The target is a CGGC domain-containing protein from Thermodesulfobacteriota.

Target sequence: MKKAGIIRCLNTEAMCPGTACFKMAKEGKMGFESVGSVEVIGHVTCGGCPGKQILPRAEKMIEKGAEVIVLSSCIVGKHPGGRYYPCPFLPQIKQILETHIRDKAQIIYGTH

Starting antibody Fv, numbered sequentially along each chain: VH: QVQLQQSDAELVKPGASVKISCKASGYSLTRNILHWAKQKPEQGLEWIGYIYPYQDQIKYNEKFKGKATLTADKSSSTAYMQLNSLTSEDSAVYFCKRIKGEHWGQGTTLTVSS VL: DIQMTQSPASLSVSVGETVTITCRASENIEKYLAWYQQKQGKSPQLLVYAGDELADGVPSRFSGSGSGTQYSLKINSLQSEDFGSYYCQHYLGLIWTFGGGTRLEIK

Modelled complex:
């Protein structure tokens, strides 16, 4: 079972406890289908717009043993049944993560 | 449910100041960026600036520096825009909008009558 | 500052027609572009974000396209409720610039 770190949108943190993300991670469903069931070892926010803290937070979780870094659906802007308005800075966030950590961890875009 | 409720229409005299409010419910005002925009009658939309209370960050469109002042009150979940030294050019509808999501405030009509 | 040039300024069309509105940015805005519909006396309503992502609840007859400096909003099979004003808007770098708007009127 791989170890995963989840990064969520700061905007939604005040109102959303993240339980759907943990459920999908435990069951290996939705965004986690490519990796199966995972152990969530870290759960952090993006740190605020435009997301400058995402890379250092992802790197810290990798340092602590994360093999998978997951951007939650509240950042990615999701599937029809649970649609979120995507983070307006998602293109830059994807580029930064792909450039700096793709050789260190698998990156998943969306949890449910 | 996310809602941005703006203060009522204002009729003011030239030279005065006005403070327009935007009360947030259904989300955290402090953890979101809130933008403000102006729309004169029969004209397009014009960006005024934004406030981001979480990072104590405020940015203005250069055209509105000195005209507009953005603030937020975390305890009442209310953002404010003060407009100073009003002239007829400030007569417009003013909107607040959070960066993420679909909803705008309903707009506040300001009429500056000479 | 990034300038947004929206065309046409107005358009008179009939129900059932297909309409395309365009927006050109003075610089590459990397698909940080939104489209809004505004009915008279109402707030703008989001139609499209990120250049081509349809907002929740917006009918599929609306679509956005484009990249770089050129973007379009297409309305297929126009309905009577689609008349009003339309605006493009870039949001690159947390800065907003709106296009000049398009007034869509019934012929």
């Amino acid at each position: 079972m791989k170890k995963a770190g989840i990064i969520r949108c700061l905007n939604t943190e005040a109102m959303c406890p993240g339980t759907a993300c943990f459920k999908m991670a435990k069951e290996g469903k939705m965004g986690f289908e490519s990796v199966g069931s995972v152990e969530v070892i870290g759960h952090v926010t993006c740190g605020g717009c435009p997301g400058k803290q995402i890379l250092p937070r992802a790197e810290k979780m990798i340092e602590k043993g994360a093999e998978v870094i997951v951007l939650s659906s509240c950042i990615v802007g999701k599937h029809p049944g649970g649609r979120y308005y995507p983070c307006p800075f998602l293109p830059q966030i994807k580029q930064i993560l792909e450039t700096h950590i793709r050789d260190k961890a698998q990156i998943i875009y969306g949890t449910h | 449910q996310v809602q941005l409720q703006q203060s009522d229409a204002e009729l003011v005299k030239p030279g005065a100041s006005v403070k327009i409010s935007c009360k947030a419910s259904g989300y955290s005002l402090t953890r979101n960026i809130l933008h403000w925009a102006k729309q004169k009658p029969e004209q397009g939309l014009e960006w005024i600036g934004y406030i981001y209370p979480y990072q104590d960050q405020i940015k203005y469109n250069e055209k509105f520096k000195g005209k507009a002042t953005l603030t937020a009150d975390k305890s009442s979940s209310t953002a404010y825009m003060q407009l100073n030294s009003l002239t007829s050019e400030d007569s417009a509808v003013y909107f607040c909008k959070r960066i993420k999501g679909e909803h705008w405030g309903q707009g506040t009509t300001l009429t500056v009558s000479s | 500052d990034i300038q947004m040039t929206q065309s046409p300024a107005s358009l008179s069309v009939s129900v059932g027609e297909t309409v395309t509105i365009t927006c050109r940015a003075s610089e590459n805005i990397e698909k940080y572009l939104a489209w809004y519909q505004q009915k008279q006396g109402k707030s703008p309503q989001l139609l499209v974000y990120a250049g081509d992502e349809l907002a929740d609840g917006v009918p599929s007859r609306f679509s956005g396209s484009g990249s770089g400096t050129q973007y379009s909003l297409k309305i297929n099979s126009l309905q009577s409720e689609d008349f009003g004003s339309y605006y493009c808007q870039h949001y690159l770098g947390l800065i907003w610039t709106f296009g000049g708007g398009t007034r869509l009127e019934i012929k």

Every structure and binding outcome described here is computed rather than measured.

Problem: Predict how heavy p.Tyr52Gln/light p.Tyr32Asn shifts the starting design's affinity. Heavy Tyr52 lies against target Gly48 and hydrogen-bonds to the target's Cys49 backbone; light Tyr32 contacts target Phe89.

Solution: Downward; predicted affinity drops sharply. No reliable binding arrangement emerges, perhaps because smaller polar side chains cover these surfaces poorly.

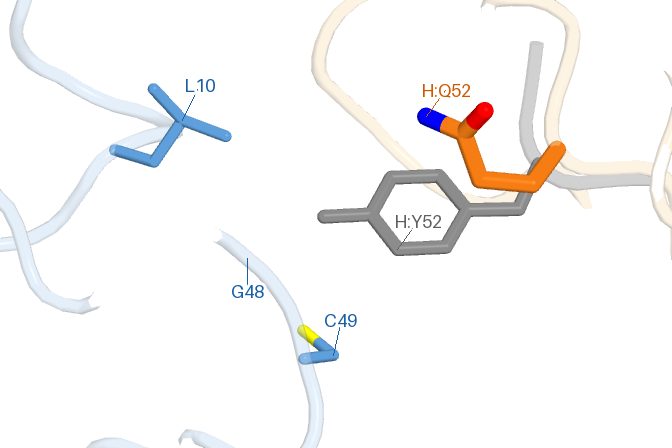
Heavy p.Tyr52Gln overlaid on the earlier pose, with the old side chain gray, the new orange, and target Leu10, Gly48 and Cys49 blue. Here and below, any dashes link polar atoms that lie close in one sampled model; the text follows the consensus of the predictions, so the two can differ.

Problem: What happens to binding in the light p.Tyr32Gln/p.Leu94Gln variant? Both original residues rest against target Phe89.

Solution: It is predicted to fall steeply. The antibody's placement becomes uncertain, suggesting that the target's phenyl ring needs nonpolar neighbours.

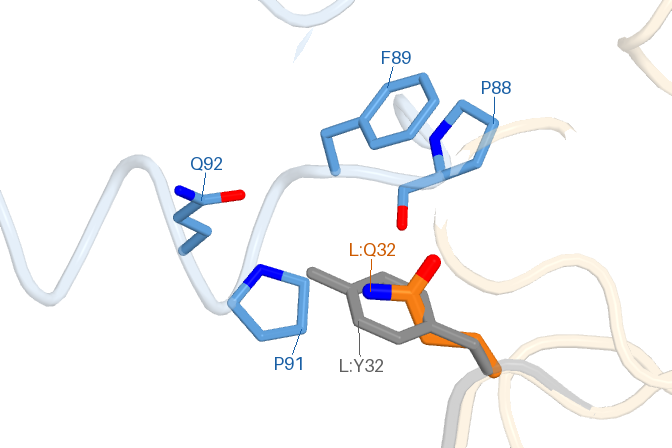
Light p.Tyr32Gln overlaid on the earlier pose, near target Pro88, Phe89, Pro91 and Gln92.

Problem: Is heavy p.Ile33Val/light p.Gly93Asn a gain-of-affinity variant? Heavy Ile33 grazes target Cys49; light Gly93 makes no consistent contact.

Solution: Yes, predicted affinity improves, and both replacements are carried forward. Heavy Val33 settles against target Cys49 and light Asn93 brushes target Lys52, although light Leu46 and Tyr49 leave target Tyr85. The shorter valine may allow a closer fit, but either replacement could be responsible.

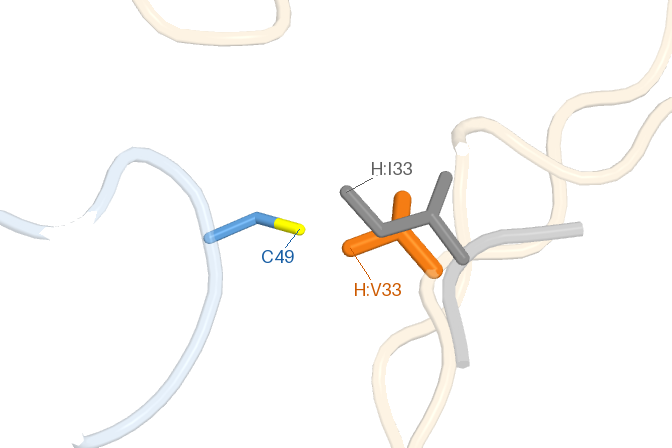
Heavy p.Ile33Val beside target Cys49.

Problem: Should we worry about binding with heavy p.Gln55Phe/light p.Leu94Trp? Heavy Gln55 hydrogen-bonds to the target's Gly47 backbone; light Leu94 now contacts target Cys49.

Solution: Yes, binding is predicted to worsen greatly, leaving no dependable pose. Phenylalanine's side chain cannot supply that hydrogen bond, and tryptophan may fit leucine's space poorly.

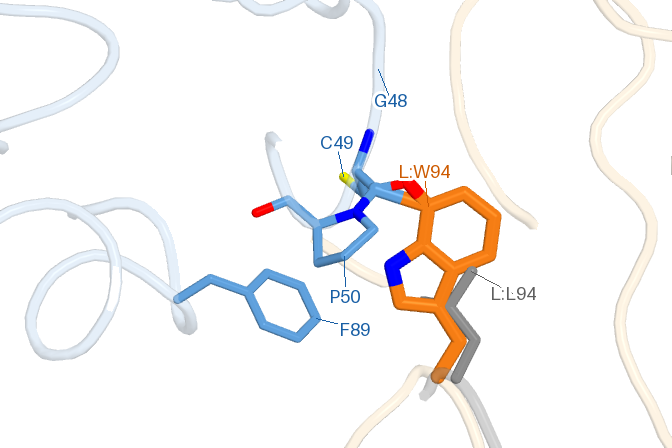
Light p.Leu94Trp with target Gly48, Cys49, Pro50 and Phe89.

Problem: Assess whether heavy p.Tyr27Phe/light p.Leu94Gln damages binding. Heavy Tyr27 skims target Met15, while light Leu94 sits against target Cys49.

Solution: It does; modelled binding suffers badly, and the new contacts are uncertain. Both variants with light Gln94 fare poorly, hinting that a polar amide is unsuitable there.

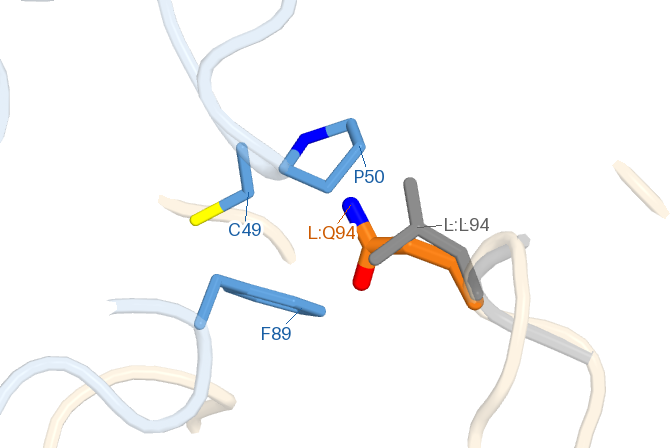
Light p.Leu94Gln overlaid on the earlier pose, near target Cys49, Pro50 and Phe89.

Problem: How would light p.Tyr49Phe/p.Leu94Pro fare relative to the best design so far? Light Tyr49, in the framework, covers target Pro86 and Pro88; light Leu94 meets target Cys49.

Solution: Likely far worse, with no convincing pose predicted. Proline may distort light CDR3, though the lost tyrosine hydroxyl could also matter.

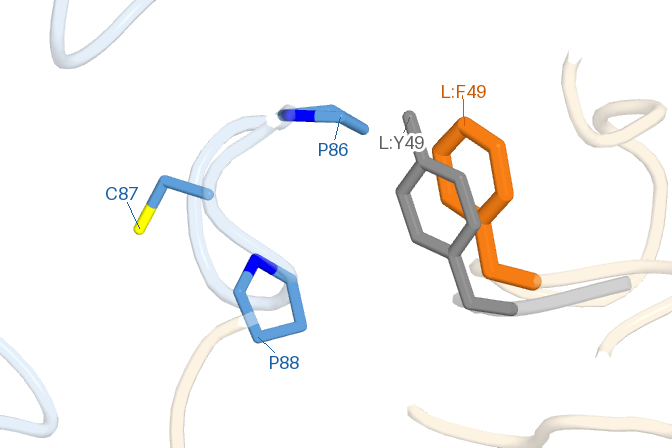
Light p.Tyr49Phe overlaid on the earlier pose, near target Pro86, Cys87 and Pro88.

Problem: Predict how light p.Tyr32Arg/p.Tyr49Gln shifts affinity. Light Tyr32 touches target Phe89 and Gln92; light Tyr49 covers target Pro86 and Pro88.

Solution: Downward; computed affinity drops sharply, and the pose is unresolved. Flexible, hydrophilic side chains probably suit this largely nonpolar patch poorly.

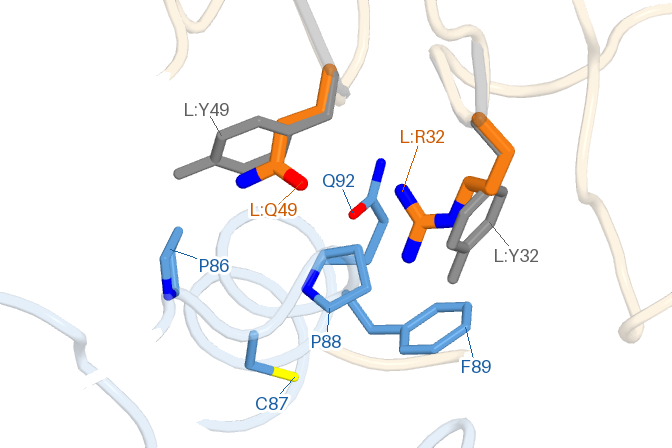
Light p.Tyr32Arg/p.Tyr49Gln overlaid on the earlier pose, near target Pro86, Pro88, Phe89 and Gln92.

Problem: What happens to binding in the heavy p.Arg31Leu/light p.Tyr32Ile variant, which alters both CDR1 loops? Heavy Arg31 forms a salt bridge with target Glu13 and contacts target Ala14; light Tyr32 touches target Phe89 and Gln92.

Solution: It is predicted to rise, and both replacements are kept. Heavy Leu31 nestles against target Leu10 and Ala14, light Ile32 retains tyrosine's partners, and light Glu30 hydrogen-bonds to target Gln92 through its side chain instead of its backbone. Better nonpolar fit may outweigh the lost salt bridge, though neither replacement is tested alone.

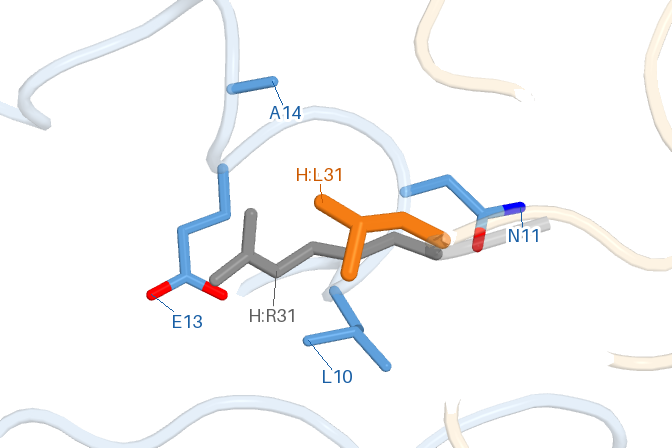
Heavy p.Arg31Leu with target Leu10, Asn11, Glu13 and Ala14.

Problem: Is heavy p.Tyr54Ile/p.Gly101Asp a gain-of-affinity variant? Heavy Tyr54 leans on target Leu10; heavy Gly101 grazes target Tyr85.

Solution: No, it greatly reduces predicted affinity. Heavy Ile54 scarcely reaches target Leu10, heavy Asp101 finds no steady partner, and contacts elsewhere disappear. Losing the ring's reach or adding an unpaired charge could explain this.

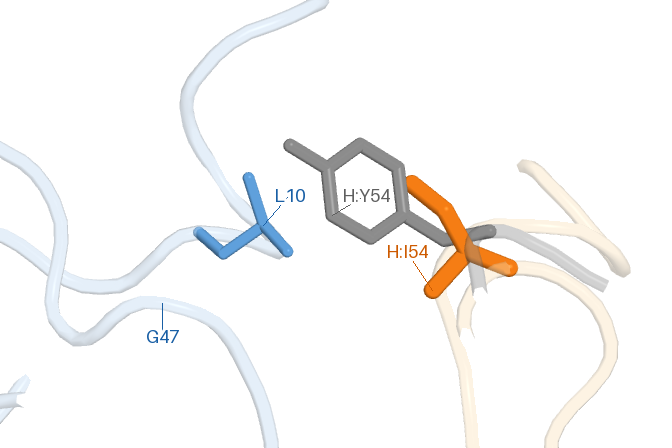
Heavy p.Tyr54Ile with target Leu10 and Gly47.

Problem: Should we worry about binding with heavy p.Ile99Leu/p.Glu102Pro? In heavy CDR3, Ile99 contacts target Phe89 and Glu102 brushes target Tyr85.

Solution: No, binding is expected to strengthen, and both replacements are carried forward. Heavy Leu99 spans target Cys49 and Phe89, while heavy Pro102 rests against target Tyr85. Target Asn11 now hydrogen-bonds to the heavy Leu31 backbone instead of heavy Asn32. Together, the replacements plausibly extend nonpolar contact.

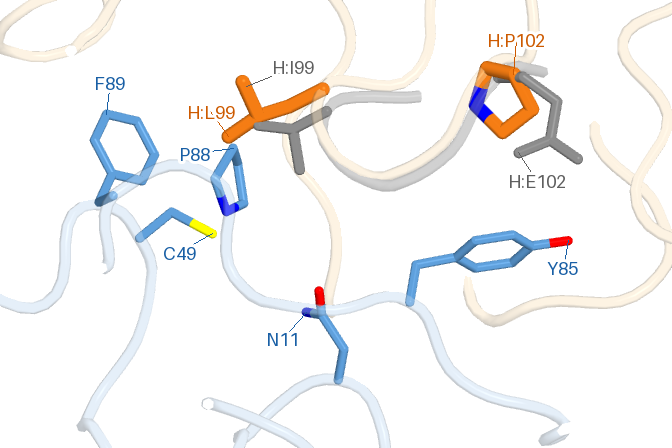
Heavy p.Ile99Leu/p.Glu102Pro with target Asn11, Cys49, Tyr85, Pro88 and Phe89.

Problem: Assess whether heavy p.Leu31Thr/p.Gly101Ile damages binding. Heavy Leu31 touches target Leu10 and bonds through its backbone to target Asn11; heavy Gly101 skims target Tyr85.

Solution: It does; predicted binding suffers severely. Heavy Thr31 keeps target Leu10 and heavy Ile101 reaches target Met15, but the antibody shifts. Heavy Leu99 loses target Cys49 and Phe89, a cost that new contacts apparently cannot repay.

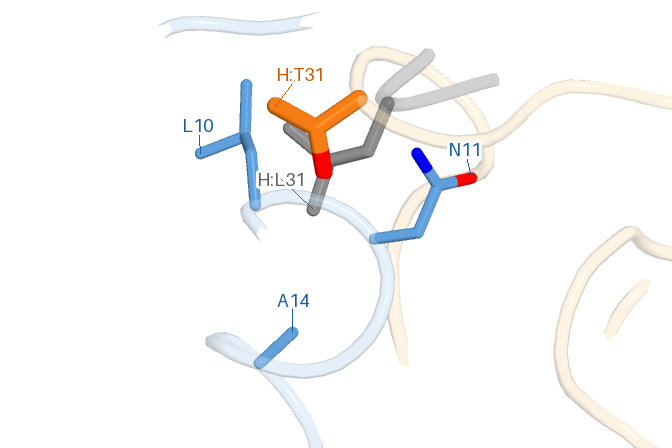
Heavy p.Leu31Thr with target Leu10, Asn11 and Ala14.

Problem: How would heavy p.Gly101Tyr/light p.Tyr49Pro fare relative to the best design so far? Heavy Gly101 grazes target Tyr85; light Tyr49 contacts target Pro88.

Solution: It is predicted to be on par, and is not adopted. In a shifted pose, heavy Tyr101 only brushes target Tyr85, while light Pro49 meets target Arg83, Tyr84 and Tyr85. Heavy Leu99 trades target Cys49 for Pro88. Gains and losses seem to cancel.

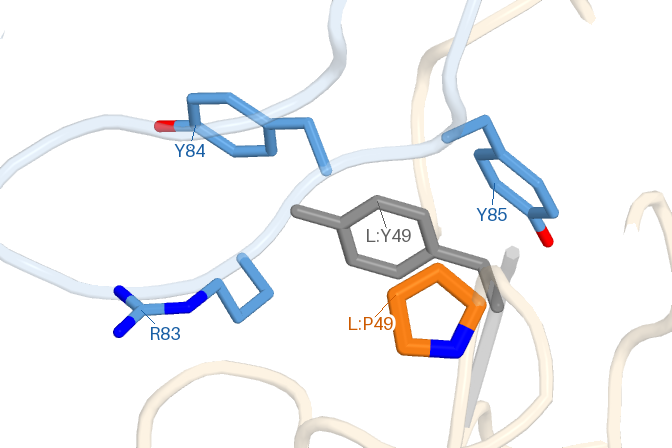
Light p.Tyr49Pro near target Arg83, Tyr84 and Tyr85, with the old binder overlaid on the new pose.

Problem: Predict how heavy p.Leu31Pro/p.Tyr52Phe shifts affinity. Heavy Leu31 engages target Leu10 and Asn11; heavy Tyr52 covers target Gly48 and Cys49, hydrogen-bonding to the latter's backbone.

Solution: Downward; predicted affinity drops. Heavy Pro31 touches target Asn11 without the former hydrogen bond, and heavy Phe52 moves to target Leu10. Proline's constrained backbone and phenylalanine's missing hydroxyl may each remove an anchor.

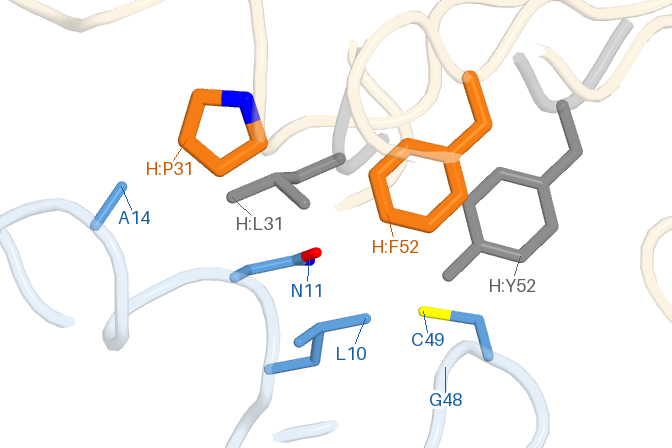
Heavy p.Leu31Pro/p.Tyr52Phe with target Leu10, Asn11, Ala14, Gly48 and Cys49.

Problem: What happens to binding in the heavy p.Tyr52Phe/light p.Ile32Tyr variant? Heavy Tyr52 engages target Gly48 and Cys49; light Ile32 touches target Phe89 and Gln92.

Solution: It is predicted to fall steeply. Heavy Phe52 keeps only target Gly48, losing the hydrogen bond. Light Tyr32 retains both partners, but light Glu30 and Lys31 lose packing against target Gln92 and Pro91, respectively. The missing hydroxyl is again suspect, and the restored tyrosine may displace its neighbours.

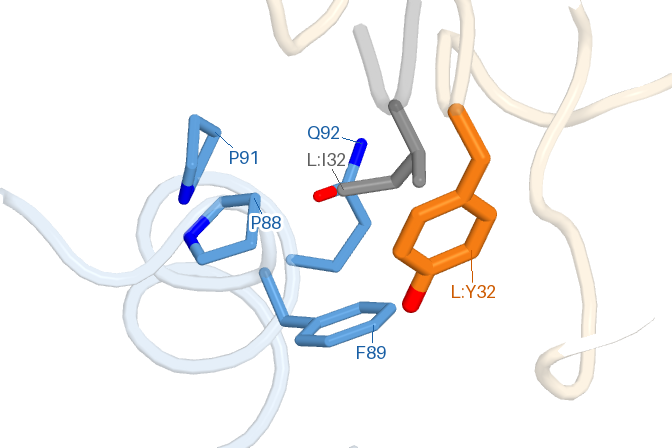
Light p.Ile32Tyr with target Pro88, Phe89, Pro91 and Gln92.

Problem: Is heavy p.Tyr54His/light p.Leu94Phe a gain-of-affinity variant? Heavy Tyr54 rests on target Leu10; light Leu94 contacts target Cys49, Pro50 and Phe89.

Solution: No, computed affinity is much lower. Light Phe94 preserves leucine's contacts, but heavy His54 only skims target Leu10 and Gly47, and heavy Tyr52 loses target Gly48. The smaller, more polar histidine may loosen heavy CDR2's fit, though phenylalanine's bulk could contribute.

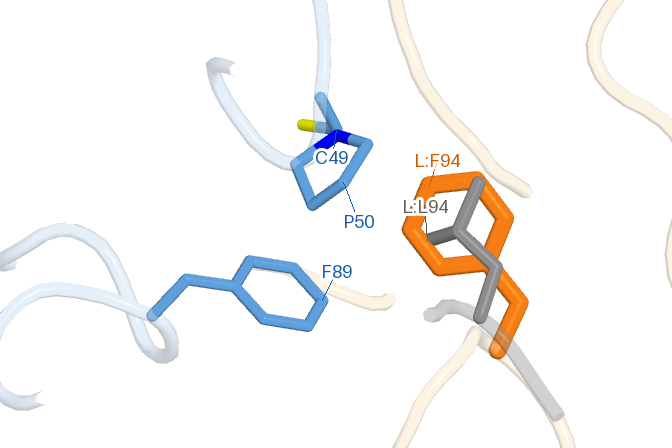
Light p.Leu94Phe with target Cys49, Pro50 and Phe89.

Problem: Should we worry about binding with heavy p.Lys100Glu/light p.Tyr49Trp? Heavy Lys100 lies along target Cys9 and Asn11; light Tyr49 touches target Pro88.

Solution: Yes, binding is predicted to worsen greatly. Heavy Glu100 hydrogen-bonds to target Asn11 and contacts target Pro88, while light Trp49 covers target Pro86 and Pro88. The contact with target Cys9 and heavy Leu31's backbone bond disappear, but these exchanges do not clearly explain so large a decline.

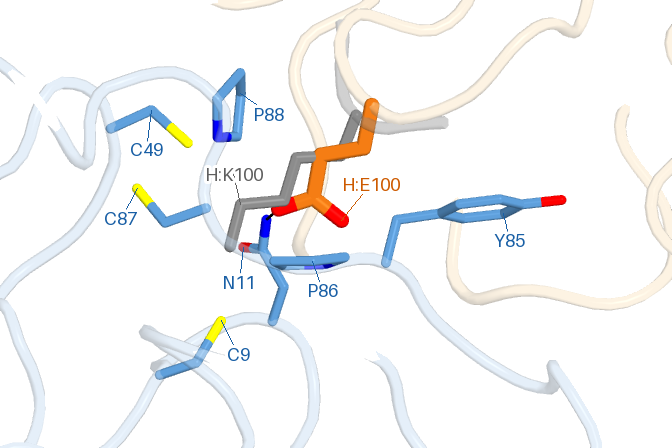
Heavy p.Lys100Glu with target residues including Cys9, Asn11, Tyr85 and Pro88.

Problem: Assess whether light p.Glu30Phe/p.Leu94Pro damages binding. Light Glu30 meets target Gln92; light Leu94 contacts target Cys49, Pro50 and Phe89.

Solution: It does; modelled binding suffers badly, without a trustworthy pose. Proline again seems a poor substitute for leucine, although phenylalanine may also be ill-suited beside the target's polar Gln92.

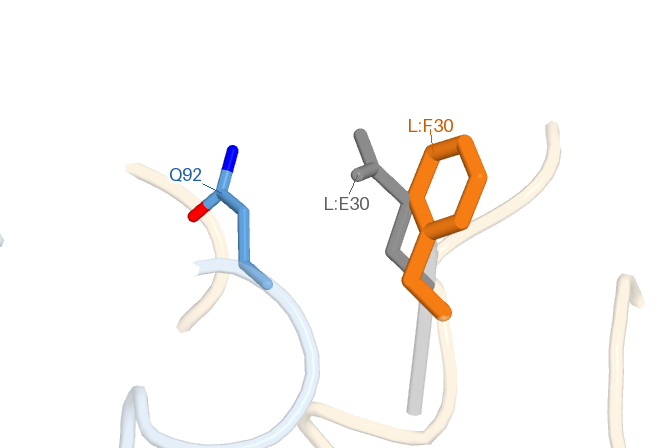
Light p.Glu30Phe overlaid on the earlier pose, near target Gln92.

The best design overall carries heavy p.Arg31Leu/p.Ile33Val/p.Ile99Leu/p.Glu102Pro and light p.Tyr32Ile/p.Gly93Asn. It is predicted to bind far better than the starting design, with moderate confidence in its modelled interface.

Final sequence: VH: QVQLQQSDAELVKPGASVKISCKASGYSLTLNVLHWAKQKPEQGLEWIGYIYPYQDQIKYNEKFKGKATLTADKSSSTAYMQLNSLTSEDSAVYFCKRLKGPHWGQGTTLTVSS VL: DIQMTQSPASLSVSVGETVTITCRASENIEKILAWYQQKQGKSPQLLVYAGDELADGVPSRFSGSGSGTQYSLKINSLQSEDFGSYYCQHYLNLIWTFGGGTRLEIK

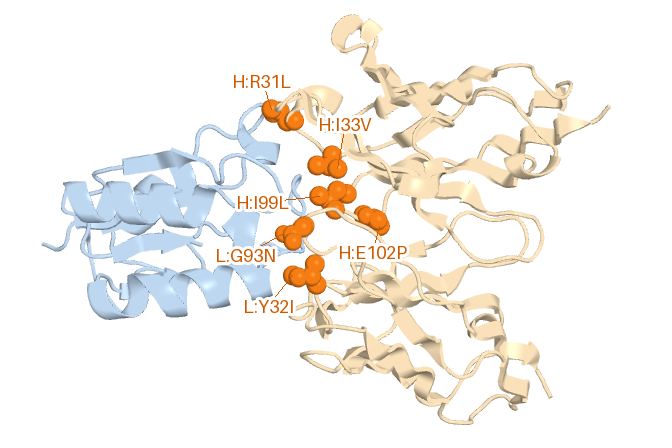
The final complex, with the target pale blue, the binder pale orange and the changed side chains as orange spheres.

Against this target, the predictions favor aliphatic side chains around target Cys49 and Phe89: heavy Val33 and Leu99, and light Ile32 and Leu94. They also favor nonpolar cover for target Leu10 from heavy Leu31 and Tyr54, and for target Tyr85 from heavy Pro102. Heavy Tyr52, heavy Gln55 and light Tyr91 supply hydrogen bonds to the target backbone, while heavy Lys100 reaches target Cys9 and Asn11.

The predictions disfavor strongly polar residues at light position 32, and glutamine, proline or aromatics at light position 94. In the heavy chain, they argue against removing the Tyr52 hydroxyl, shrinking Tyr54, or placing acids at positions 100 and 101. Because every variant pairs replacements, each single-position preference remains an inference.